User: The target is a dihydroneopterin aldolase/epimerase domain-containing protein from Caulobacteraceae.

Target sequence: MTESAAGAGGFDWRNAGDHVRVLLSDVVVDVRIGLHPWERHPERPTRLIVNVEMFARWPLPDGSFIDYDRVRDHIASWRGRDHVELLETLVEELIGVCFALPPVEACRVRITKPDIFPEAAGAGVEIFRRRPG

Starting binder: MKVDWVLYLFNEKKLPKVKFEIYGPLSEEEIKKTGKRFAKKLGLKKFAYYPLEEPGKIKFLKVV

In silico complex, binder last:
Amino acid sequence: MTESAAGAGGFDWRNAGDHVRVLLSDVVVDVRIGLHPWERHPERPTRLIVNVEMFARWPLPDGSFIDYDRVRDHIASWRGRDHVELLETLVEELIGVCFALPPVEACRVRITKPDIFPEAAGAGVEIFRRRPG
Amino acid sequence: MKVDWVLYLFNEKKLPKVKFEIYGPLSEEEIKKTGKRFAKKLGLKKFAYYPLEEPGKIKFLKVV
Repeated sequence: MTESAAGAGGFDWRNAGDHVRVLLSDVVVDVRIGLHPWERHPERPTRLIVNVEMFARWPLPDGSFIDYDRVRDHIASWRGRDHVELLETLVEELIGVCFALPPVEACRVRITKPDIFPEAAGAGVEIFRRRPG
Repeated sequence: MKVDWVLYLFNEKKLPKVKFEIYGPLSEEEIKKTGKRFAKKLGLKKFAYYPLEEPGKIKFLKVV
């Protein structure tokens, strides 16, 4: 893996040698989440937009496959769960799901609340994580 | 000729917005074989592919 000249805070997988980037884009889910008092109405869950990227070396070993349906199904399982306080909790859950897929060496997870403020397109959290080790 | 490819997997019943960007140059025969294999693993009936740098050359293939 070769780090690019993109700078100290950046990581450019395009220059990391042969790899695959798997993108699951704009998954919508309504979840009971947030710290604001107006977010704590259990009959009015908050809309979330979820974006997941997973990175692995190419070719994948022995015809293996990055089964993104495991990620998609986990996001869907958030419907109806007990109230969650922080978006970071959900982000960390998804990072764990991504790394349960053995070929995945890194992932980026972004969750936004598109309707949180009328003056904004959204607010949220994005975490990039390399597989520990 | 081998190039980097985008593989787009979709199903009308299930509209997952999922892309595979493959940086590991493949011939067109190789990306077609990869796409058929991935579509079968996901139970999908078709996929699209195009060279990463030439999205206008998108092609669609049914998997039966």

Model: All structures and binding outcomes here are computed predictions, and none comes from an assay.

User: The binder's E21 forms a salt bridge and a backbone hydrogen bond with target R21 and touches target L23, while its L42 rests on target F65 and Y68. Might E21->K with L42->Y make it a weaker binder?

Model: Yes, it is predicted to be far weaker, so the starting design remains the parent. No reliable bound arrangement emerges. Lysine would put a positive charge beside target R21, and tyrosine may crowd position 42, but their effects cannot be separated.

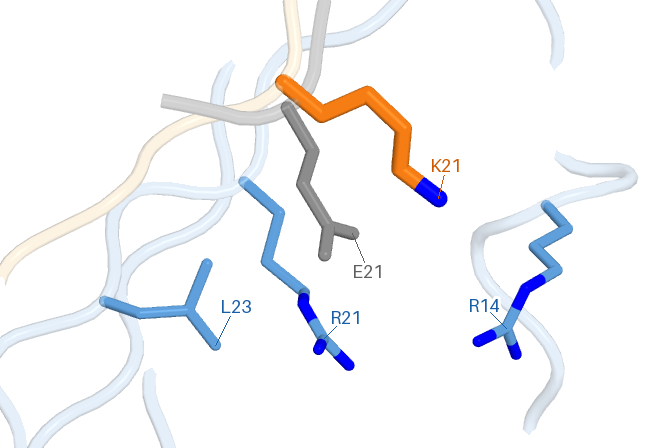
E21->K is laid onto the parent's pose near target R14, R21 and L23, with the old side chain gray, the new one orange and target residues blue. The close-ups each come from a single predicted structure, whose polar contacts are dashed; the discussion ignores those that don't recur across predictions.

User: Binder loop residue G24 only grazes target D18 and W58, and strand residue L61 has no lasting target contact. With G24->A and L61->F, would the binder lose grip?

Model: No, its predicted grip tightens, and this variant becomes the parent. A24 settles against target D18 and W58, while F61 stays off the interface. The added methyl group plausibly fills a small gap, though neither replacement is tested alone.

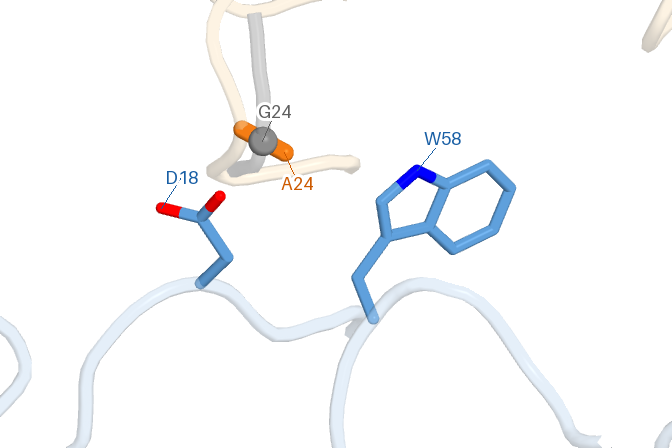
G24->A is shown with target D18 and W58.

User: The binder's loop residue K17 lies against target S25 and hydrogen bonds to the backbone of both S25 and D26. Does K17->M enhance binding?

Model: No, it reduces predicted binding, and the parent stays. M17 keeps no stable contact with the target. Methionine lacks lysine's hydrogen-bonding tip, which may leave this loop less well anchored.

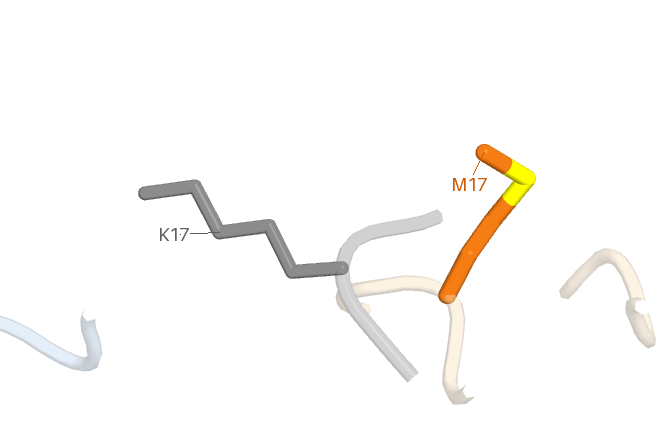
K17->M is shown with the parent laid onto the variant's pose.

User: Binder K19, in the second strand, pairs backbones with target L23 and leans on it. K32, in the binder's helix, has no steady target contact. Verdict on K19->F with K32->R?

Model: Detrimental in the prediction, so neither is kept. F19 retains the same contacts with target L23, and R32 gains none. The contacts do not explain the decline.

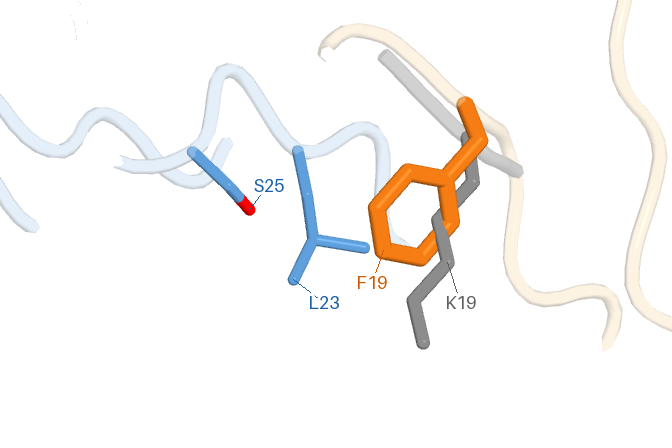
K19->F is shown with target L23 and S25.

User: Binder K17 holds target S25 and D26, and F20 in the second strand sits against target V20, V22 and Y68. How would K17->R with F20->N change the interaction?

Model: It is expected to weaken it, leaving the parent in place. R17 keeps the hydrogen bond to target D26 but loses S25, and N20 only brushes target V20, R21 and V22. Asparagine may be too short to pack here, although either replacement could be responsible.

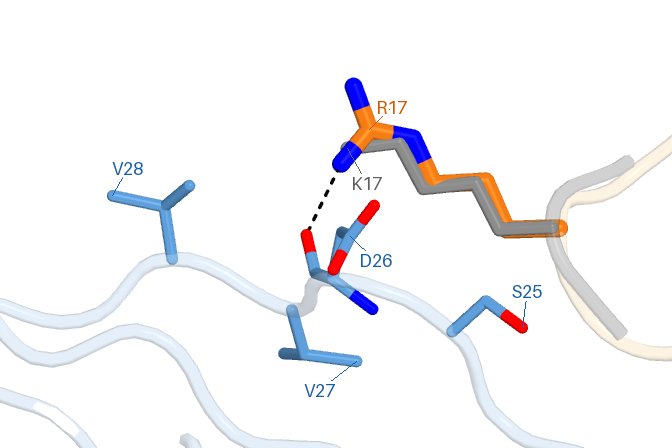
K17->R is shown with target S25, D26, V27 and V28.

User: L42, in the binder's helix, touches target F65 and Y68. I wonder whether L42->M makes a weaker binder.

Model: Not weaker; it is predicted to be stronger, in fact, and becomes the parent. M42 keeps both contacts and also reaches target D67 and D69. Elsewhere, binder F38 gains contact with target L60, while binder K17 stops packing against target S25. Methionine's longer, flexible side chain probably follows this surface better than branched leucine.

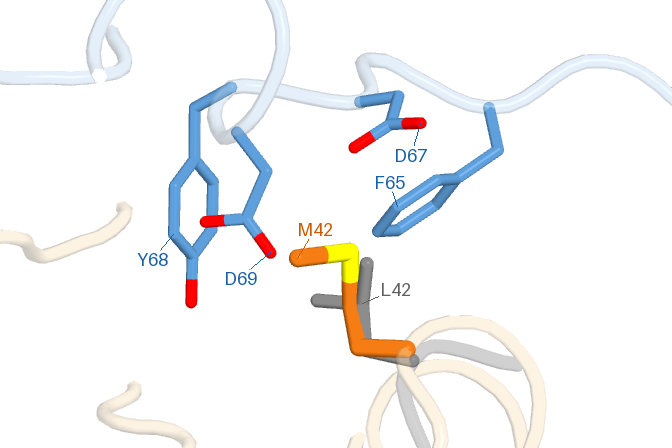
L42->M is shown with target F65, D67, Y68 and D69.

User: In this parent, binder F20 contacts target V20, V22, F65 and Y68. Would the F20->Q variant lose grip?

Model: No, its modelled grip stays about the same, and the parent keeps F20. Q20 packs only against target V22, and binder M42 loses target D67. The aromatic ring seems dispensable, though the contacts do not show why so much packing can go at little cost.

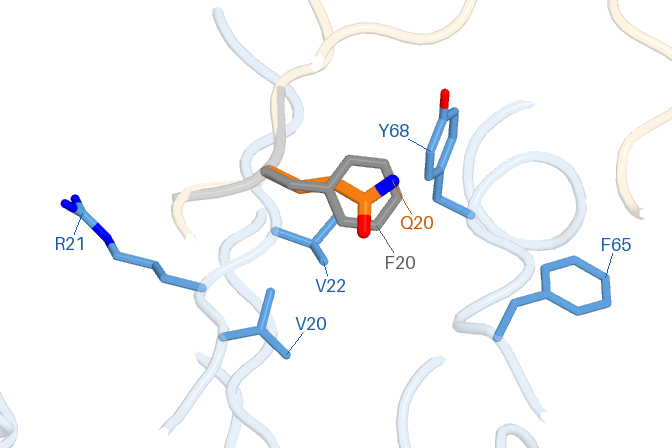
F20->Q is shown with target V20, V22, F65 and Y68.

User: In the binder's loop, A24 touches target D18 and W58, and L26 also meets W58. Does A24->K with L26->V enhance binding?

Model: No, it greatly reduces predicted binding, and both are dropped. K24 still touches target D18 and W58, but V26 loses its hold, and binder I22 comes away from target V20. Valine may be too short to reach the tryptophan, or lysine's bulk may displace the loop.

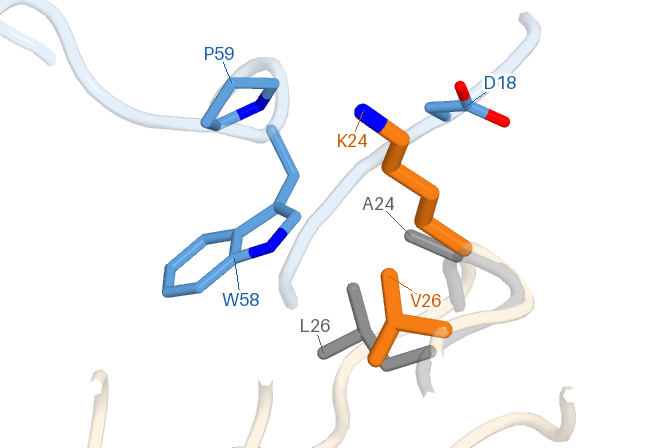
A24->K and L26->V are shown with target D18, W58 and P59.

User: Binder K19 pairs with target L23, and binder M42 spans target F65, D67, Y68 and D69. Verdict on K19->F with M42->L?

Model: Strongly detrimental, as computed, so the parent stands. F19 preserves the contacts with target L23, while L42 reaches only target F65 and Y68. Undoing the favorable methionine likely explains part of the loss. K19->F now appears in two poorer variants, but its own share is unclear.

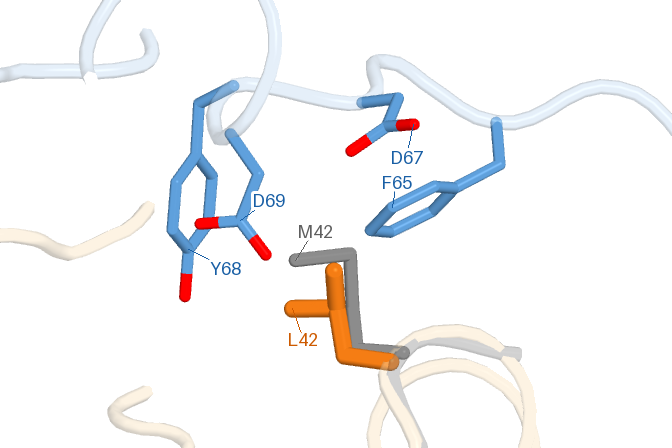
M42->L is shown with target F65, D67, Y68 and D69.

User: Binder E21 has its salt bridge to target R21, and its strand neighbor I22 lies against target V20 and W58. How would E21->Q with I22->V change the interaction?

Model: It would weaken it, by the prediction, so neither carries forward. Q21 keeps the backbone pairing and packing but trades the salt bridge for a hydrogen bond. Binder V22 touches target W58 but misses V20, while binder Y23 gains contact with target R21. Lost charge attraction, reduced hydrophobic reach, or both may be the cause.

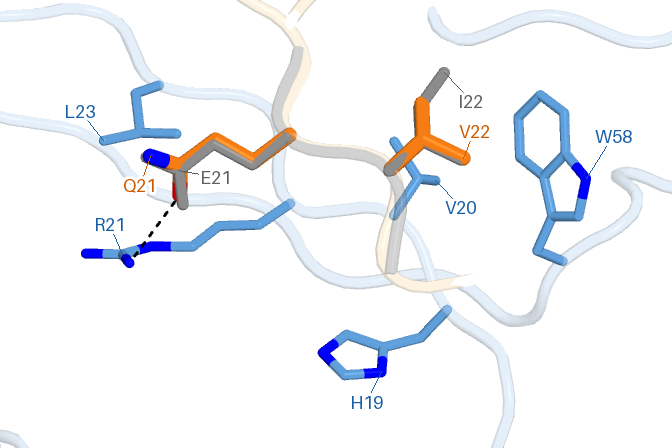
E21->Q and I22->V are shown with target V20, R21, L23 and W58.

User: V18, in the binder's second strand, nestles against target L24 and Y68. Could you tell me if V18->R makes a weaker binder?

Model: Yes, a weaker binder is predicted, and V18 stays. R18 retains those contacts but also presses against target R72, and the two positive charges probably repel. Binder F38 also loses target L60, and binder M42 loses target D67.

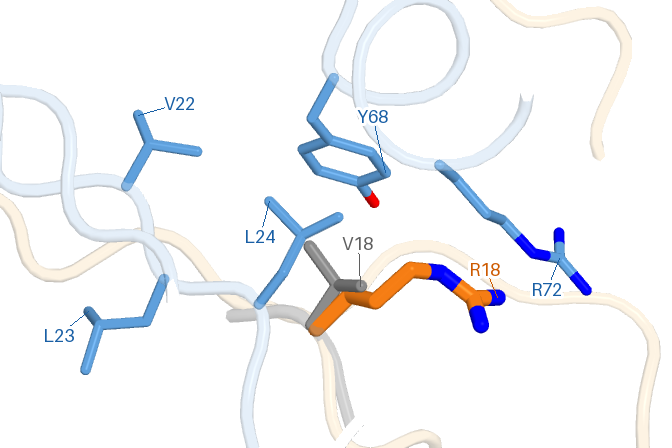
V18->R is shown with target L24, Y68 and R72.

User: On the binder's helix, T34 touches target W58, and F38 covers target W58, L60 and F65. With T34->W and F38->M, would it lose grip?

Model: Yes, its grip is expected to loosen, so the parent is unchanged. W34 still meets target W58, but M38 reaches only F65. Binder F20 loses target F65, and binder M42 loses target D67 and D69. Removing the broad phenylalanine ring or adding a bulky tryptophan may unsettle the helix.

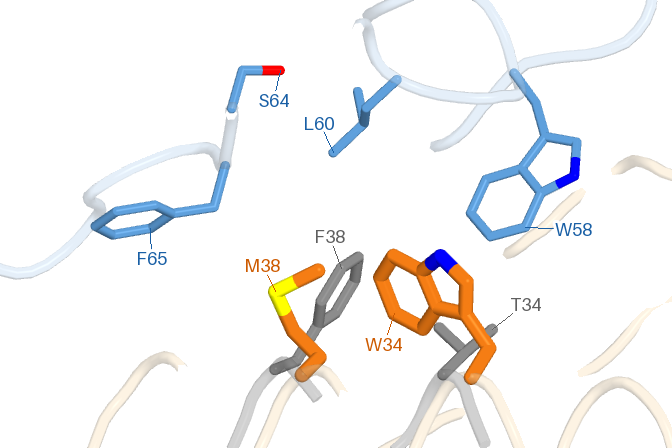
T34->W and F38->M are shown with target W58, L60, S64 and F65.

User: Binder K17 hydrogen bonds to target S25 and D26, and binder I22 bridges target V20 and W58. Does K17->T with I22->S enhance binding?

Model: No, predicted binding falls sharply, and neither is kept. The binder cannot be placed on the target with confidence. Small, polar serine plausibly removes a hydrophobic anchor, and threonine may add to the loss.

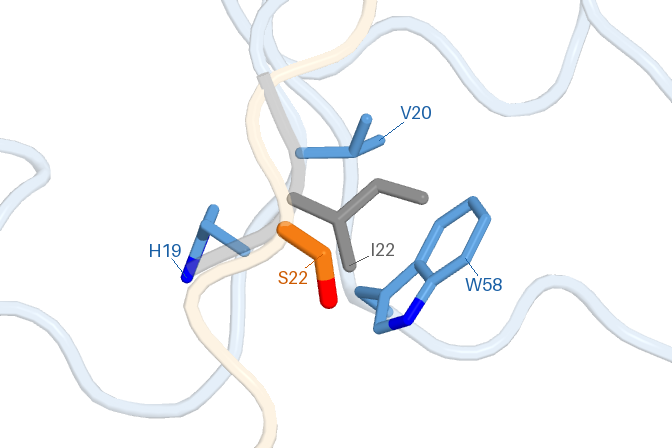
I22->S is shown with target H19, V20 and W58.

User: Binder F20 contacts target V20, V22, F65 and Y68, while L44, in the loop after the binder's helix, just skims Y68. Verdict on F20->Q with L44->K?

Model: Beneficial in the prediction, and this becomes the parent. Q20 packs against target V22 and Y68. K44 forms a salt bridge with target D69, despite lying near the positive R72. Binder L9 and R37 gain hydrogen bonds with target Y68 and S64, respectively. Since F20->Q alone is about neutral, the lysine likely drives the gain, though the two may cooperate.

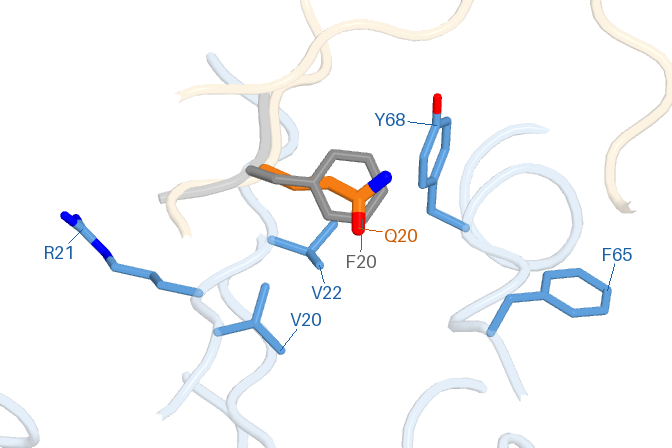
F20->Q is shown amid target V20, R21, V22, F65 and Y68.

User: Binder K17 now makes only glancing contact with target L23, L24, S25 and D26. How would K17->Y change the interaction?

Model: It likely wouldn't change it, as modelled, so K17 stays. Y17 lies against target L24, V27 and R72 and hydrogen bonds to R72. These extra contacts bring no clear gain, for reasons that are not apparent.

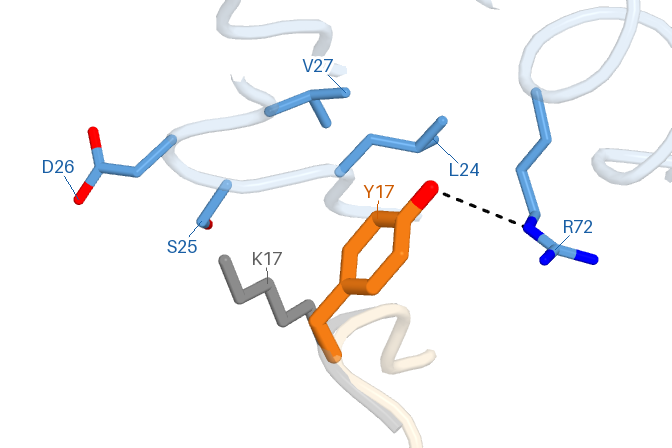
K17->Y is shown with target L24, V27 and R72.

User: Binder A24 sits against target D18 and W58, and binder T34 also touches W58. Might A24->M with T34->I make a weaker binder?

Model: Yes, a far weaker one is predicted, and the parent stays. Both new residues keep those contacts, but binder I22 loses target V20, binder L26 loses target W58, and binder R37 loses its hydrogen bond to target S64. Extra bulk around W58, from either replacement, may push the neighbors away.

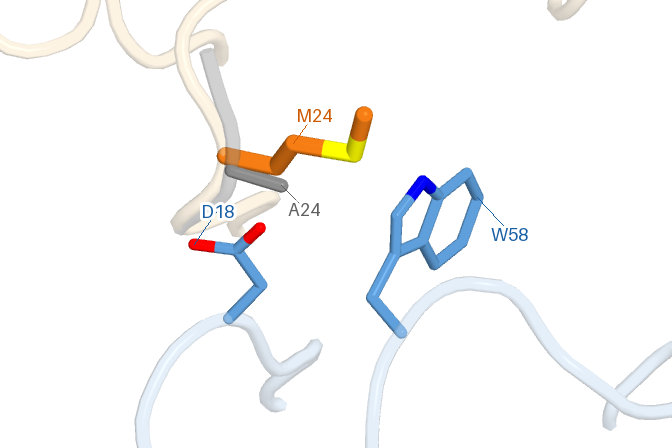
A24->M is shown with target D18 and W58.

User: Which design is best overall, and what does this target want from a binder?

Model: The best carries G24->A, L61->F, L42->M, F20->Q and L44->K. It is predicted to bind far better than the start, with a confidently modelled interface.

Final binder: MKVDWVLYLFNEKKLPKVKQEIYAPLSEEEIKKTGKRFAKKMGKKKFAYYPLEEPGKIKFFKVV

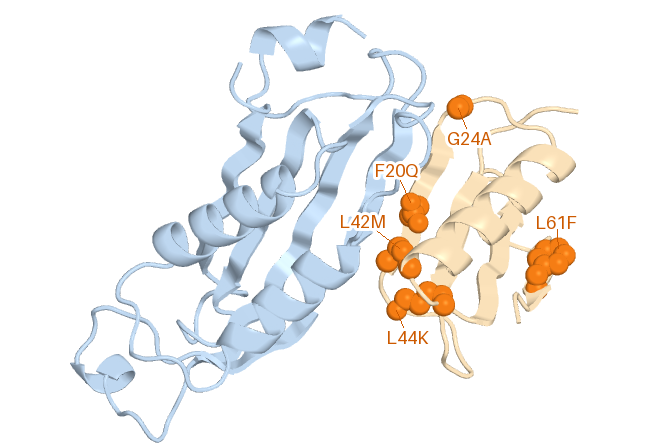
The final complex is shown with the target pale blue, the binder pale orange and side chains that differ from the start as orange spheres.

The predictions favor a binder strand whose positions 19, 21 and 23 pair backbones with target L23, R21 and H19. Along it, they favor a compact hydrophobic residue at 18, lysine at 19, glutamate at 21 facing target R21, and isoleucine at 22 spanning target V20 and W58. Binder position 20 accepts phenylalanine or glutamine, and 17 accepts lysine or tyrosine.

Around target W58, the favored binder combines small A24 and T34 with hydrophobic L26 and F38. Like the preferences at 19, 21 and 22, these rest on paired replacements. The clearest single gain is methionine at 42, lying across target F65, D67, Y68 and D69, and lysine at 44 appears to help by pairing with D69.

The predictions argue against methionine at binder position 17 and arginine at 18. With less certainty, they also disfavor a positive charge at 21, added bulk at 24 or 34, and smaller side chains at 22, 26 or 38.